The target is a DUF2188 domain-containing protein from Microbacteriaceae.

Target sequence: MTNGDVETIDKDGQWVNRVIGEPERSESYSSKEEAIEEGQALADQLGTTHTVRPAVATGDITDPQE

Starting antibody Fv, numbered sequentially along each chain: VH: EVKLLESGPGLVAPSESLSITCTISGFSITKNPVSWIRQPPGKGLEWLGVINVFGNTFFNSLFKSRLSITRDNSKSQVFLEMDSLQTDDTAMYYCAKVTINGALDYWGQGTSVTVSS VL: EIVMTQSPKFMSTSIGDRVNITCKATQNVYNEVTWYQQKPGQSPQALIFLASNRFTGVPARFTGSGSGTDFTLTINNVKSEDLADYFCLQDLISSRTFGSGTKLEIK

A model of the two together, with the target as the first chain:
Amino acid sequence: MTNGDVETIDKDGQWVNRVIGEPERSESYSSKEEAIEEGQALADQLGTTHTVRPAVATGDITDPQE
Amino acid sequence: EVKLLESGPGLVAPSESLSITCTISGFSITKNPVSWIRQPPGKGLEWLGVINVFGNTFFNSLFKSRLSITRDNSKSQVFLEMDSLQTDDTAMYYCAKVTINGALDYWGQGTSVTVSS
Amino acid sequence: EIVMTQSPKFMSTSIGDRVNITCKATQNVYNEVTWYQQKPGQSPQALIFLASNRFTGVPARFTGSGSGTDFTLTINNVKSEDLADYFCLQDLISSRTFGSGTKLEIK
Repeated sequence: MTNGDVETIDKDGQWVNRVIGEPERSESYSSKEEAIEEGQALADQLGTTHTVRPAVATGDITDPQE
Repeated sequence: EVKLLESGPGLVAPSESLSITCTISGFSITKNPVSWIRQPPGKGLEWLGVINVFGNTFFNSLFKSRLSITRDNSKSQVFLEMDSLQTDDTAMYYCAKVTINGALDYWGQGTSVTVSS
Repeated sequence: EIVMTQSPKFMSTSIGDRVNITCKATQNVYNEVTWYQQKPGQSPQALIFLASNRFTGVPARFTGSGSGTDFTLTINNVKSEDLADYFCLQDLISSRTFGSGTKLEIK
């Protein structure tokens, strides 16, 4: 991952957009769909890549949707 | 300045319920989740549960049937309830602030709970 | 459940030494590991988040490394105030699990 890349992840039933290299710069949403849309927009603004976990990372630990 | 302070009963008889209050200042419980953790004497840390910024809760599956976490946003308080206590529930109980990345960055001083007849 | 296997359980060291404490996860946790220090009689204090990022105020002699399943906390130039128990935590999933802890003693 590269600085400025955006990750959309589930933390405690909150969908969080995290910016690589700036982990304190984050926003959360109750809707997965809203978080993905806003995360894509943020990555586009920064000129970087957007990734969604676990849908991209194939994590099989928990279903992020509740 | 972030502060969390646990307040509990100290001594609980077996089979009774535990209620602990976490009183919070320096952050909003509508902006950061709050988690509960315990530590039996001389032992490691056990994660109990969390209440997120929307009021939804998640629990450690080992304790799920006995736990309830609630909050009062106007008082900046989070409450832990645990039913059917036994002597192995004797521990220090902590509340902690959860960062947006999921870490537990600020912890209260803890409140000691002893389960004894 | 994700199990965090922490080693060593006990370590005795001298002031000025370098100490490595490891945690191994039973499955991929990416970089979602936090390290804690618990001094005698105190509540835990956070040291490192997302495997390698120091919390504000944490001395630079504490460093974290690793990803996936293998994680290391390194304490360089150990000082007497580093006498504590150390714990890793996976916070990838809501049902968080701590490592069993490492007791660090200073000779």

All structures and outcomes here come from comparing computed predictions, not from measurement.

The first step combines heavy N52L, heavy I100L and light R96E, and scores far below the starting design. Light Arg96 loses its salt bridge to target Asp12, heavy Asn52 loses its hydrogen bond to that residue's backbone, and the binder shifts. Heavy Leu100 still lies against target Ser26 and Glu27, so the lost polar contacts are the likelier cause. The start remains the working design.

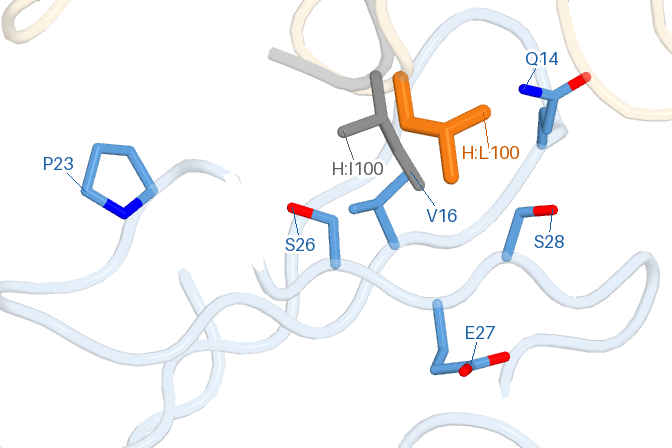
Heavy I100L near target Val16, Ser26, Glu27 and Ser28, with the old side chain gray, the new one orange and target residues blue. Each close-up shows one of several predicted models, with close polar atoms joined by dashes; the discussion ignores those that don't recur across predictions.

Light N31Y, E32M and L50D together are predicted to be harmless, but bring no gain and are not kept. Light Glu32 gives up salt bridges to target Lys11, Arg18 and Arg53, leaving a methionine against target Ile9. However, light Asp50 now pairs with target Arg18, and light Tyr31 hydrogen-bonds to the backbone of target Met1. These new contacts may offset the loss.

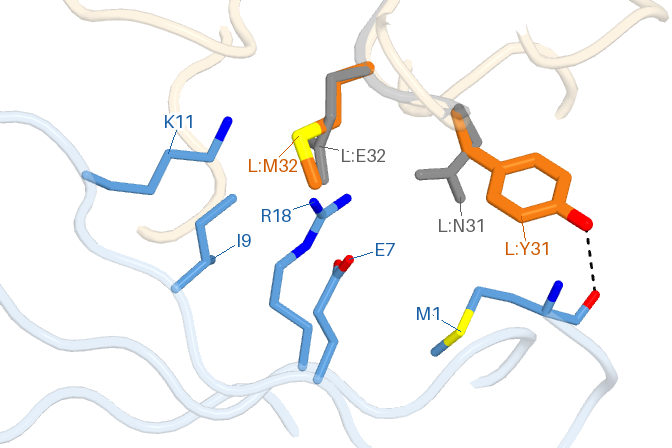
Light E32M and N31Y with target Met1, Ile9, Lys11 and Arg18.

Heavy F54V with light F49L and I93W scores level with the working design, which stays. In a shifted pose, the small valine forfeits most of the phenylalanine's packing on target Gln14, Tyr29 and Ser30. Light Leu49 retains contact with target Pro23, while light Trp93 reaches target Val56, possibly in compensation.

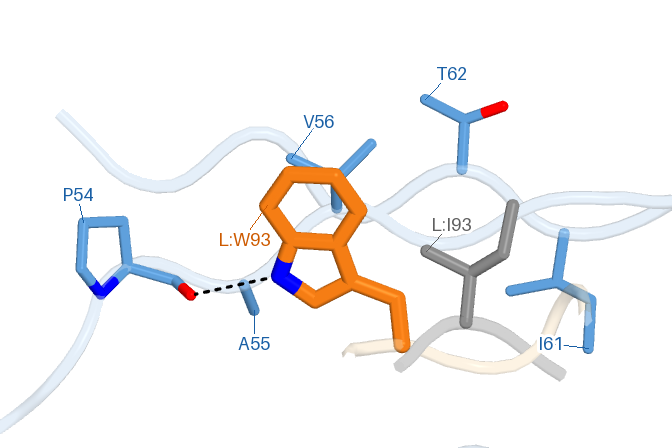
Light I93W beside target Pro54, Ala55 and Val56.

Heavy N52E with light Y30G and I93Q is predicted to impair binding. Heavy Glu52 cannot donate the asparagine's hydrogen bond to the backbone of target Asp12, and light Gly30 has no ring to lay against target Arg53. Either loss could matter as the pose moves. Light position 93 makes no lasting contact before or after.

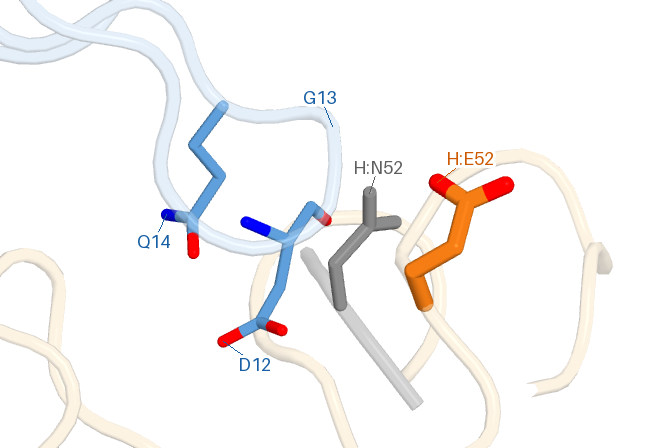
Heavy N52E beside target Asp12, Gly13 and Gln14.

The next step, heavy I100S with light E32W and N53M, scores far below the working design. The complex cannot be modelled reliably, so its new contacts are unknown. Plausible costs are the salt bridges of light Glu32 and the packing of heavy Ile100 across target Val16, Ser26 and Glu27.

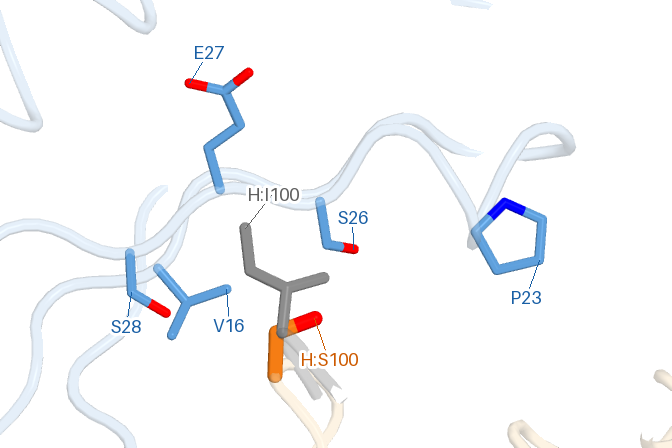
Heavy I100S with target Val16, Ser26 and Glu27.

Heavy G102R with light L92R and I93Y is predicted to be very harmful, and also yields no dependable pose. Heavy Gly102 and light Leu92 both sit just within reach of target Lys11, the latter also near target Arg53. Two arginines may crowd and repel this basic patch.

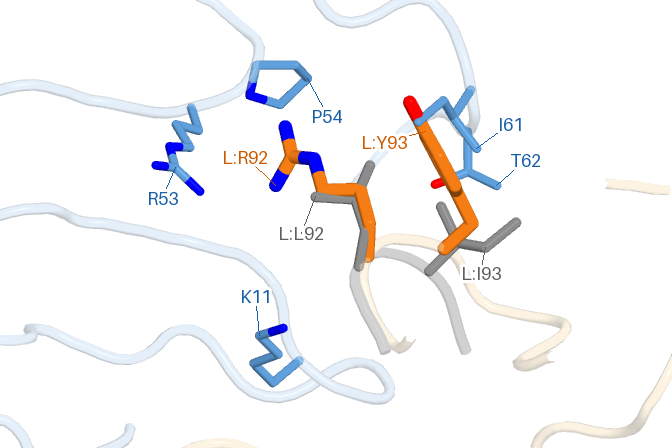
Light L92R and I93Y, overlaid on the earlier pose, near target Lys11 and Arg53.

Three tyrosine substitutions, heavy N52Y, heavy V53Y and light E32Y, are predicted to impair binding severely. The original heavy residues fit against target Asp12 and Gln14, where rings may be too bulky, and the light substitution removes a charge facing the basic patch. The binder's placement is too uncertain to confirm either explanation.

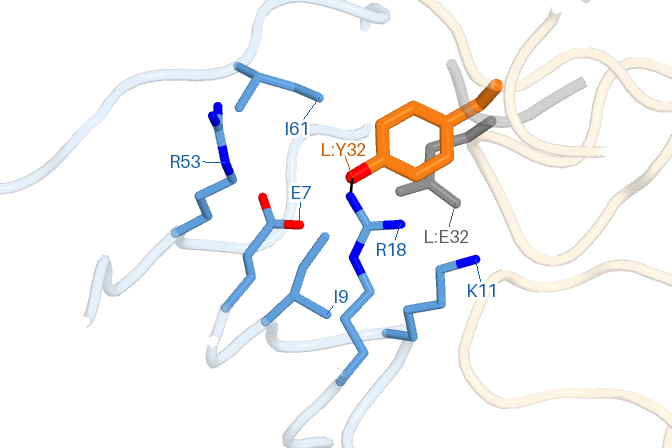
Light E32Y among target Lys11, Arg18 and Arg53.

With heavy F54S, heavy N101Y and light I93R, the variant scores below the working design. Heavy Asn101 hydrogen-bonds to target Lys11, Arg18 and the Pro23 backbone, whereas the tyrosine only skims the surface. Heavy Ser54 loses the aromatic packing, and the binder moves. A new bond from light Arg93 to the backbone of target Val56 is apparently too little in return.

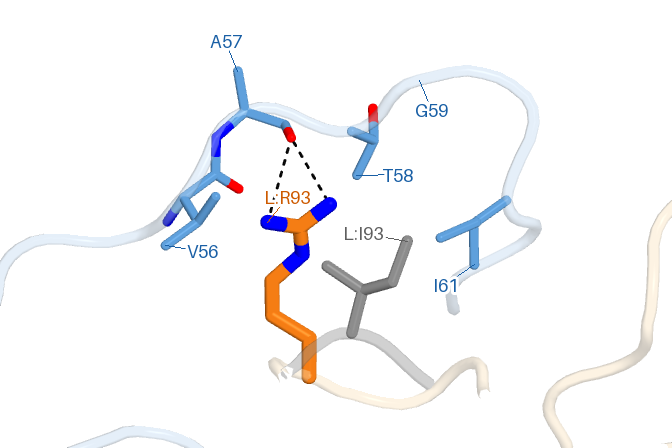
Light I93R alongside target Val56, Ala57 and Thr58.

Heavy F54L, heavy I100T and light N31Q leave predicted binding about unchanged and are not adopted. Heavy Thr100, branched like isoleucine, still rests on target Val16 and Ser26, while heavy Leu54 and light Gln31 make only glancing contacts. The pose shifts and hydrogen bonds to target Gln14 and Pro23 disappear, so the contacts do not readily explain the tolerance.

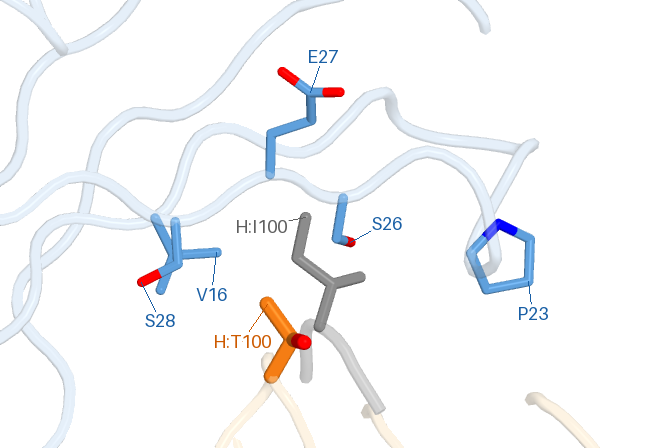
Heavy I100T near target Val16 and Ser26.

Heavy F54K, heavy F58R and light Y30R also score level with the working design, which is retained. Heavy Lys54 trades packing for a hydrogen bond to the backbone of target Ser30, and heavy Arg58 largely loses the ring's contact with target Asp12 and Gly13. Light Arg30 pairs with target Glu7 but lies near target Arg18 and Arg53, so attraction and repulsion may cancel.

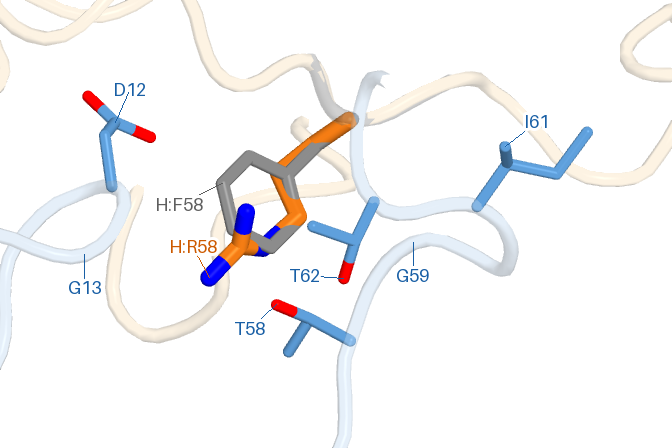
Heavy F58R with target Asp12, Gly13 and Ile61.

The combination of heavy N52E, F58D and N101L is predicted to be harmful. In the altered pose, heavy Glu52 puts negative charge beside target Asp12, and heavy Asp58 no longer covers that loop. Heavy Leu101 fits against target Arg18, Pro23 and Ser26, but its side chain cannot hydrogen-bond. All three substitutions may contribute.

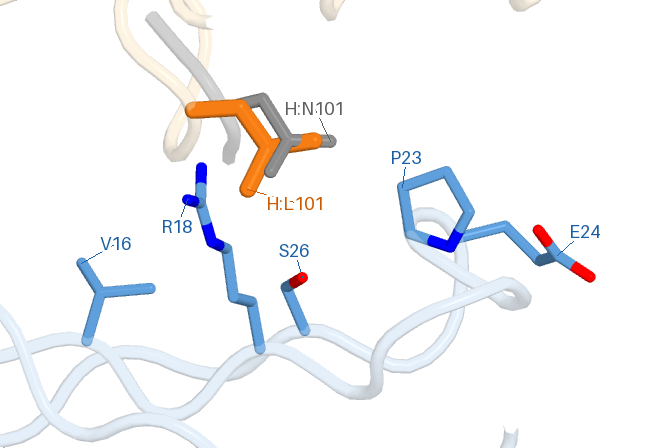
Heavy N101L near target Arg18, Pro23 and Ser26.

Heavy F54W with light L50K and D91V scores far below the working design, with no trustworthy pose. Light Leu50 originally rests on target Arg18 and Pro23, and the backbone of light Asp91 bonds to target Lys11. Adding a positive charge and removing a negative one probably suits this basic region poorly, though the tryptophan may share the blame.

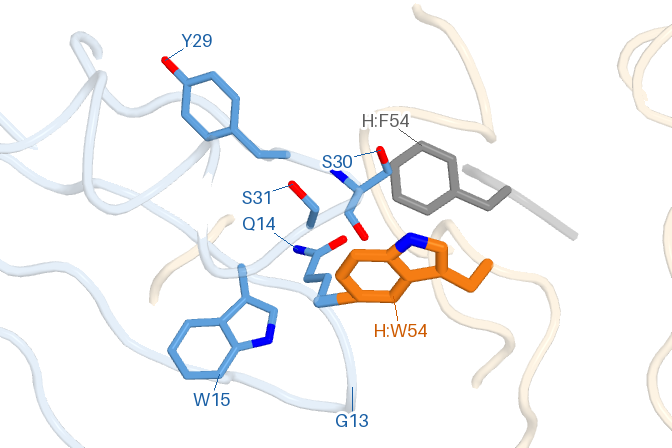
Heavy F54W with target Gln14, Tyr29 and Ser30.

Heavy F54Y, heavy N101Q and light F49W are predicted to improve binding. Heavy Tyr54 keeps a ring against target Gln14 and Ser30 and adds a hydrogen bond to the latter's backbone. The longer amide of heavy Gln101 preserves the bonds to target Arg18 and Pro23 and gains target Ser26, although the backbone bond to target Lys11 goes. Light Trp49, in the framework, still covers target Pro23. Extending the existing chemistry seems to help, and all three substitutions enter the working design.

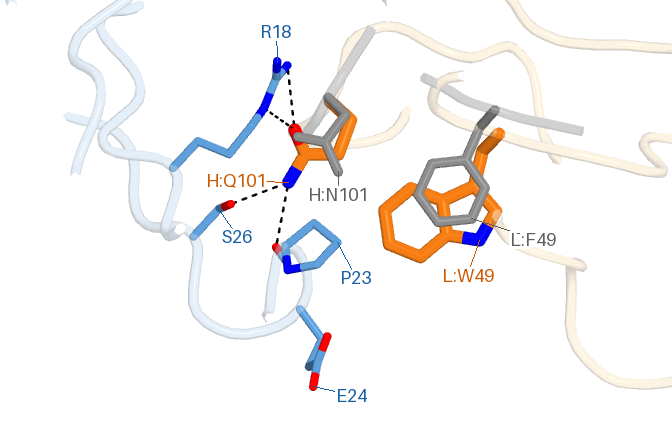
Heavy N101Q and light F49W with target Arg18, Pro23 and Ser26.

On this background, heavy P33G with light N53I and R96T is predicted to be harmful. The first two positions are only marginally in contact. Light Thr96, however, cannot replace the arginine's salt bridge to target Asp12, and light Ser94 loses its hydrogen bond to the same residue. Depriving that carboxylate of partners is the likely cost.

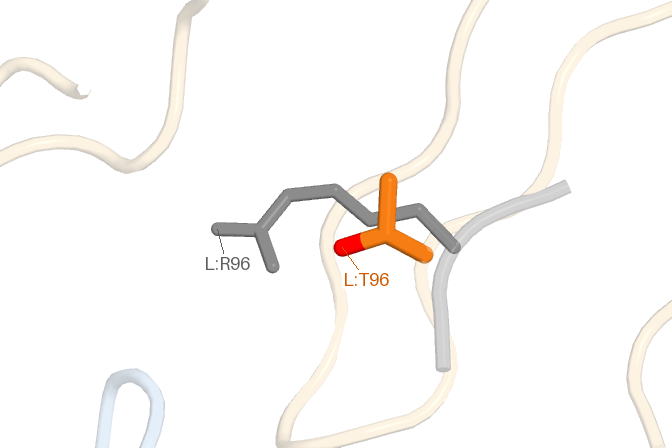
Light R96T, with no target residue close enough to be drawn.

Heavy P33A with light L92E and R96Y scores above the working design. Light Glu92 turns a marginal contact into a salt bridge with target Arg53. Light Tyr96 lies against target Asp12 and hydrogen-bonds to both its side chain and backbone, suggesting that a neutral donor can stand in for arginine. Heavy Ala33 remains peripheral, while heavy Tyr54 gains bonds to target Ser28 and Tyr29. No substitution can be credited alone, and all three are carried forward.

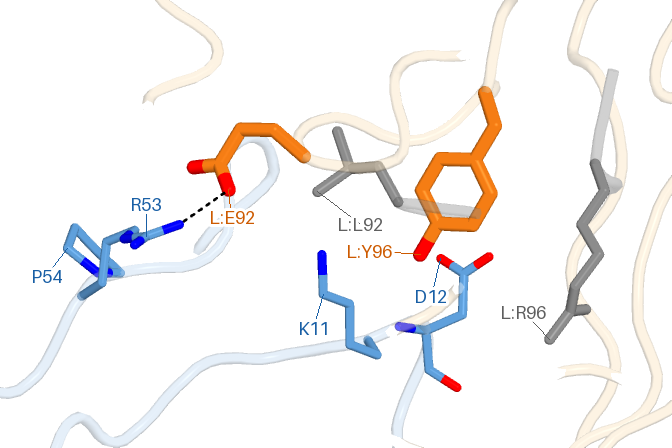
Light L92E and R96Y with target Lys11, Asp12 and Arg53.

Light L50P, E92D and Y96E score below this new working design. Light Pro50 loses contact with target Arg18, the shorter light Asp92 no longer reaches target Arg53, and light Glu96 confronts target Asp12 with a like charge in place of hydrogen bonds. The binder shifts, and heavy Tyr54 loses its newly gained bonds.

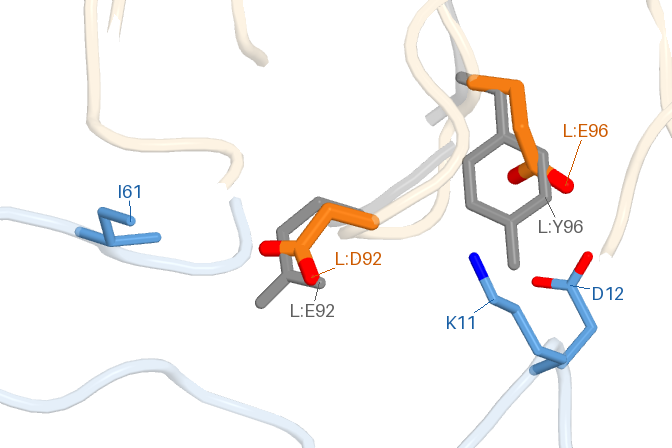
Light E92D and Y96E near target Lys11 and Asp12.

Heavy V53A, heavy F58D and light E32A are predicted to impair binding greatly. No reliable complex emerges, but the old contacts suggest reasons. The alanines remove the salt bridges of light Glu32 and trim the side chain lying on target Gln14, while an acid replaces the ring beside target Asp12.

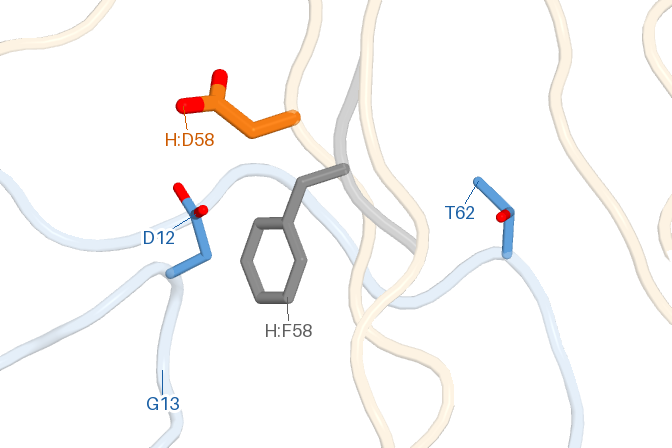
Heavy F58D beside target Asp12 and Gly13.

Light Y30Q, E32N and L50F score far below the working design. Light Gln30 still leans on target Arg53, and light Phe50 covers target Arg18 and Pro23. Light Asn32, though, offers only a hydrogen bond to target Arg18 in place of the glutamate's salt bridges. Lost charge pairing is the likeliest cause, alongside heavy Tyr54 losing its bonds to target Ser28.

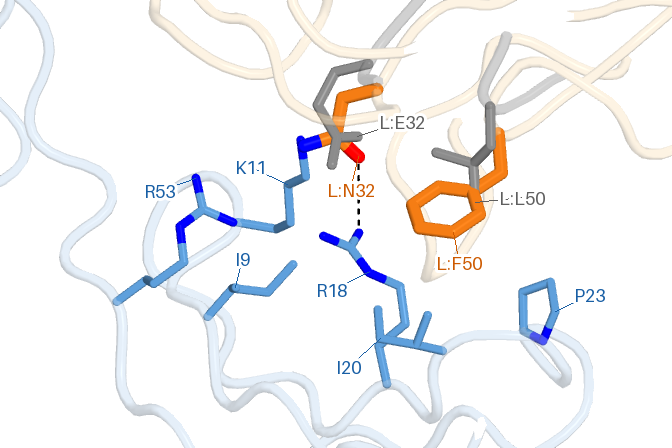
Light E32N and L50F with target Lys11, Arg18, Pro23 and Arg53.

The best design overall carries heavy P33A, F54Y and N101Q with light F49W, L92E and R96Y. It scores far above the start, and its interface is predicted with confidence.

Final sequence: VH: EVKLLESGPGLVAPSESLSITCTISGFSITKNAVSWIRQPPGKGLEWLGVINVYGNTFFNSLFKSRLSITRDNSKSQVFLEMDSLQTDDTAMYYCAKVTIQGALDYWGQGTSVTVSS VL: EIVMTQSPKFMSTSIGDRVNITCKATQNVYNEVTWYQQKPGQSPQALIWLASNRFTGVPARFTGSGSGTDFTLTINNVKSEDLADYFCLQDEISSYTFGSGTKLEIK

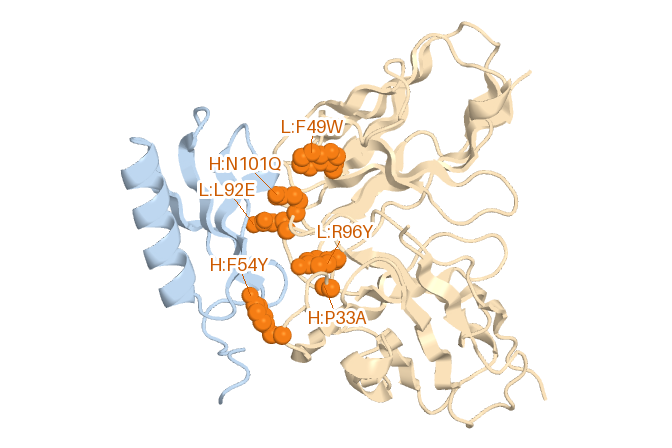
The final complex, with the target pale blue, the binder pale orange and the substituted side chains as orange spheres.

The predictions favor acidic side chains facing target Lys11, Arg18 and Arg53, supplied here by light Glu32, Asp91 and Glu92. The only variant that tolerates losing light Glu32 also adds an acid at light position 50. Target Asp12 calls for hydrogen-bond donors, namely heavy Asn52, light Ser94 and tyrosine or arginine at light position 96, with heavy Phe58 packed alongside.

Around these charged sites, the favored design places an amide at heavy position 101 to bond with target Arg18, Pro23 and Ser26, and a tyrosine at heavy position 54 to pack and bond along target Ser28 to Ser30, although that position tolerates other residues. Heavy Ile100 and light Trp49 cover target Val16 and Pro23, respectively. Because substitutions are always tested in groups, these preferences remain inferences. The predictions argue against acids near target Asp12, against replacing heavy Asn52, against basic residues at light positions 50 and 92, and against removing negative charge opposite the basic patch without restoring it nearby.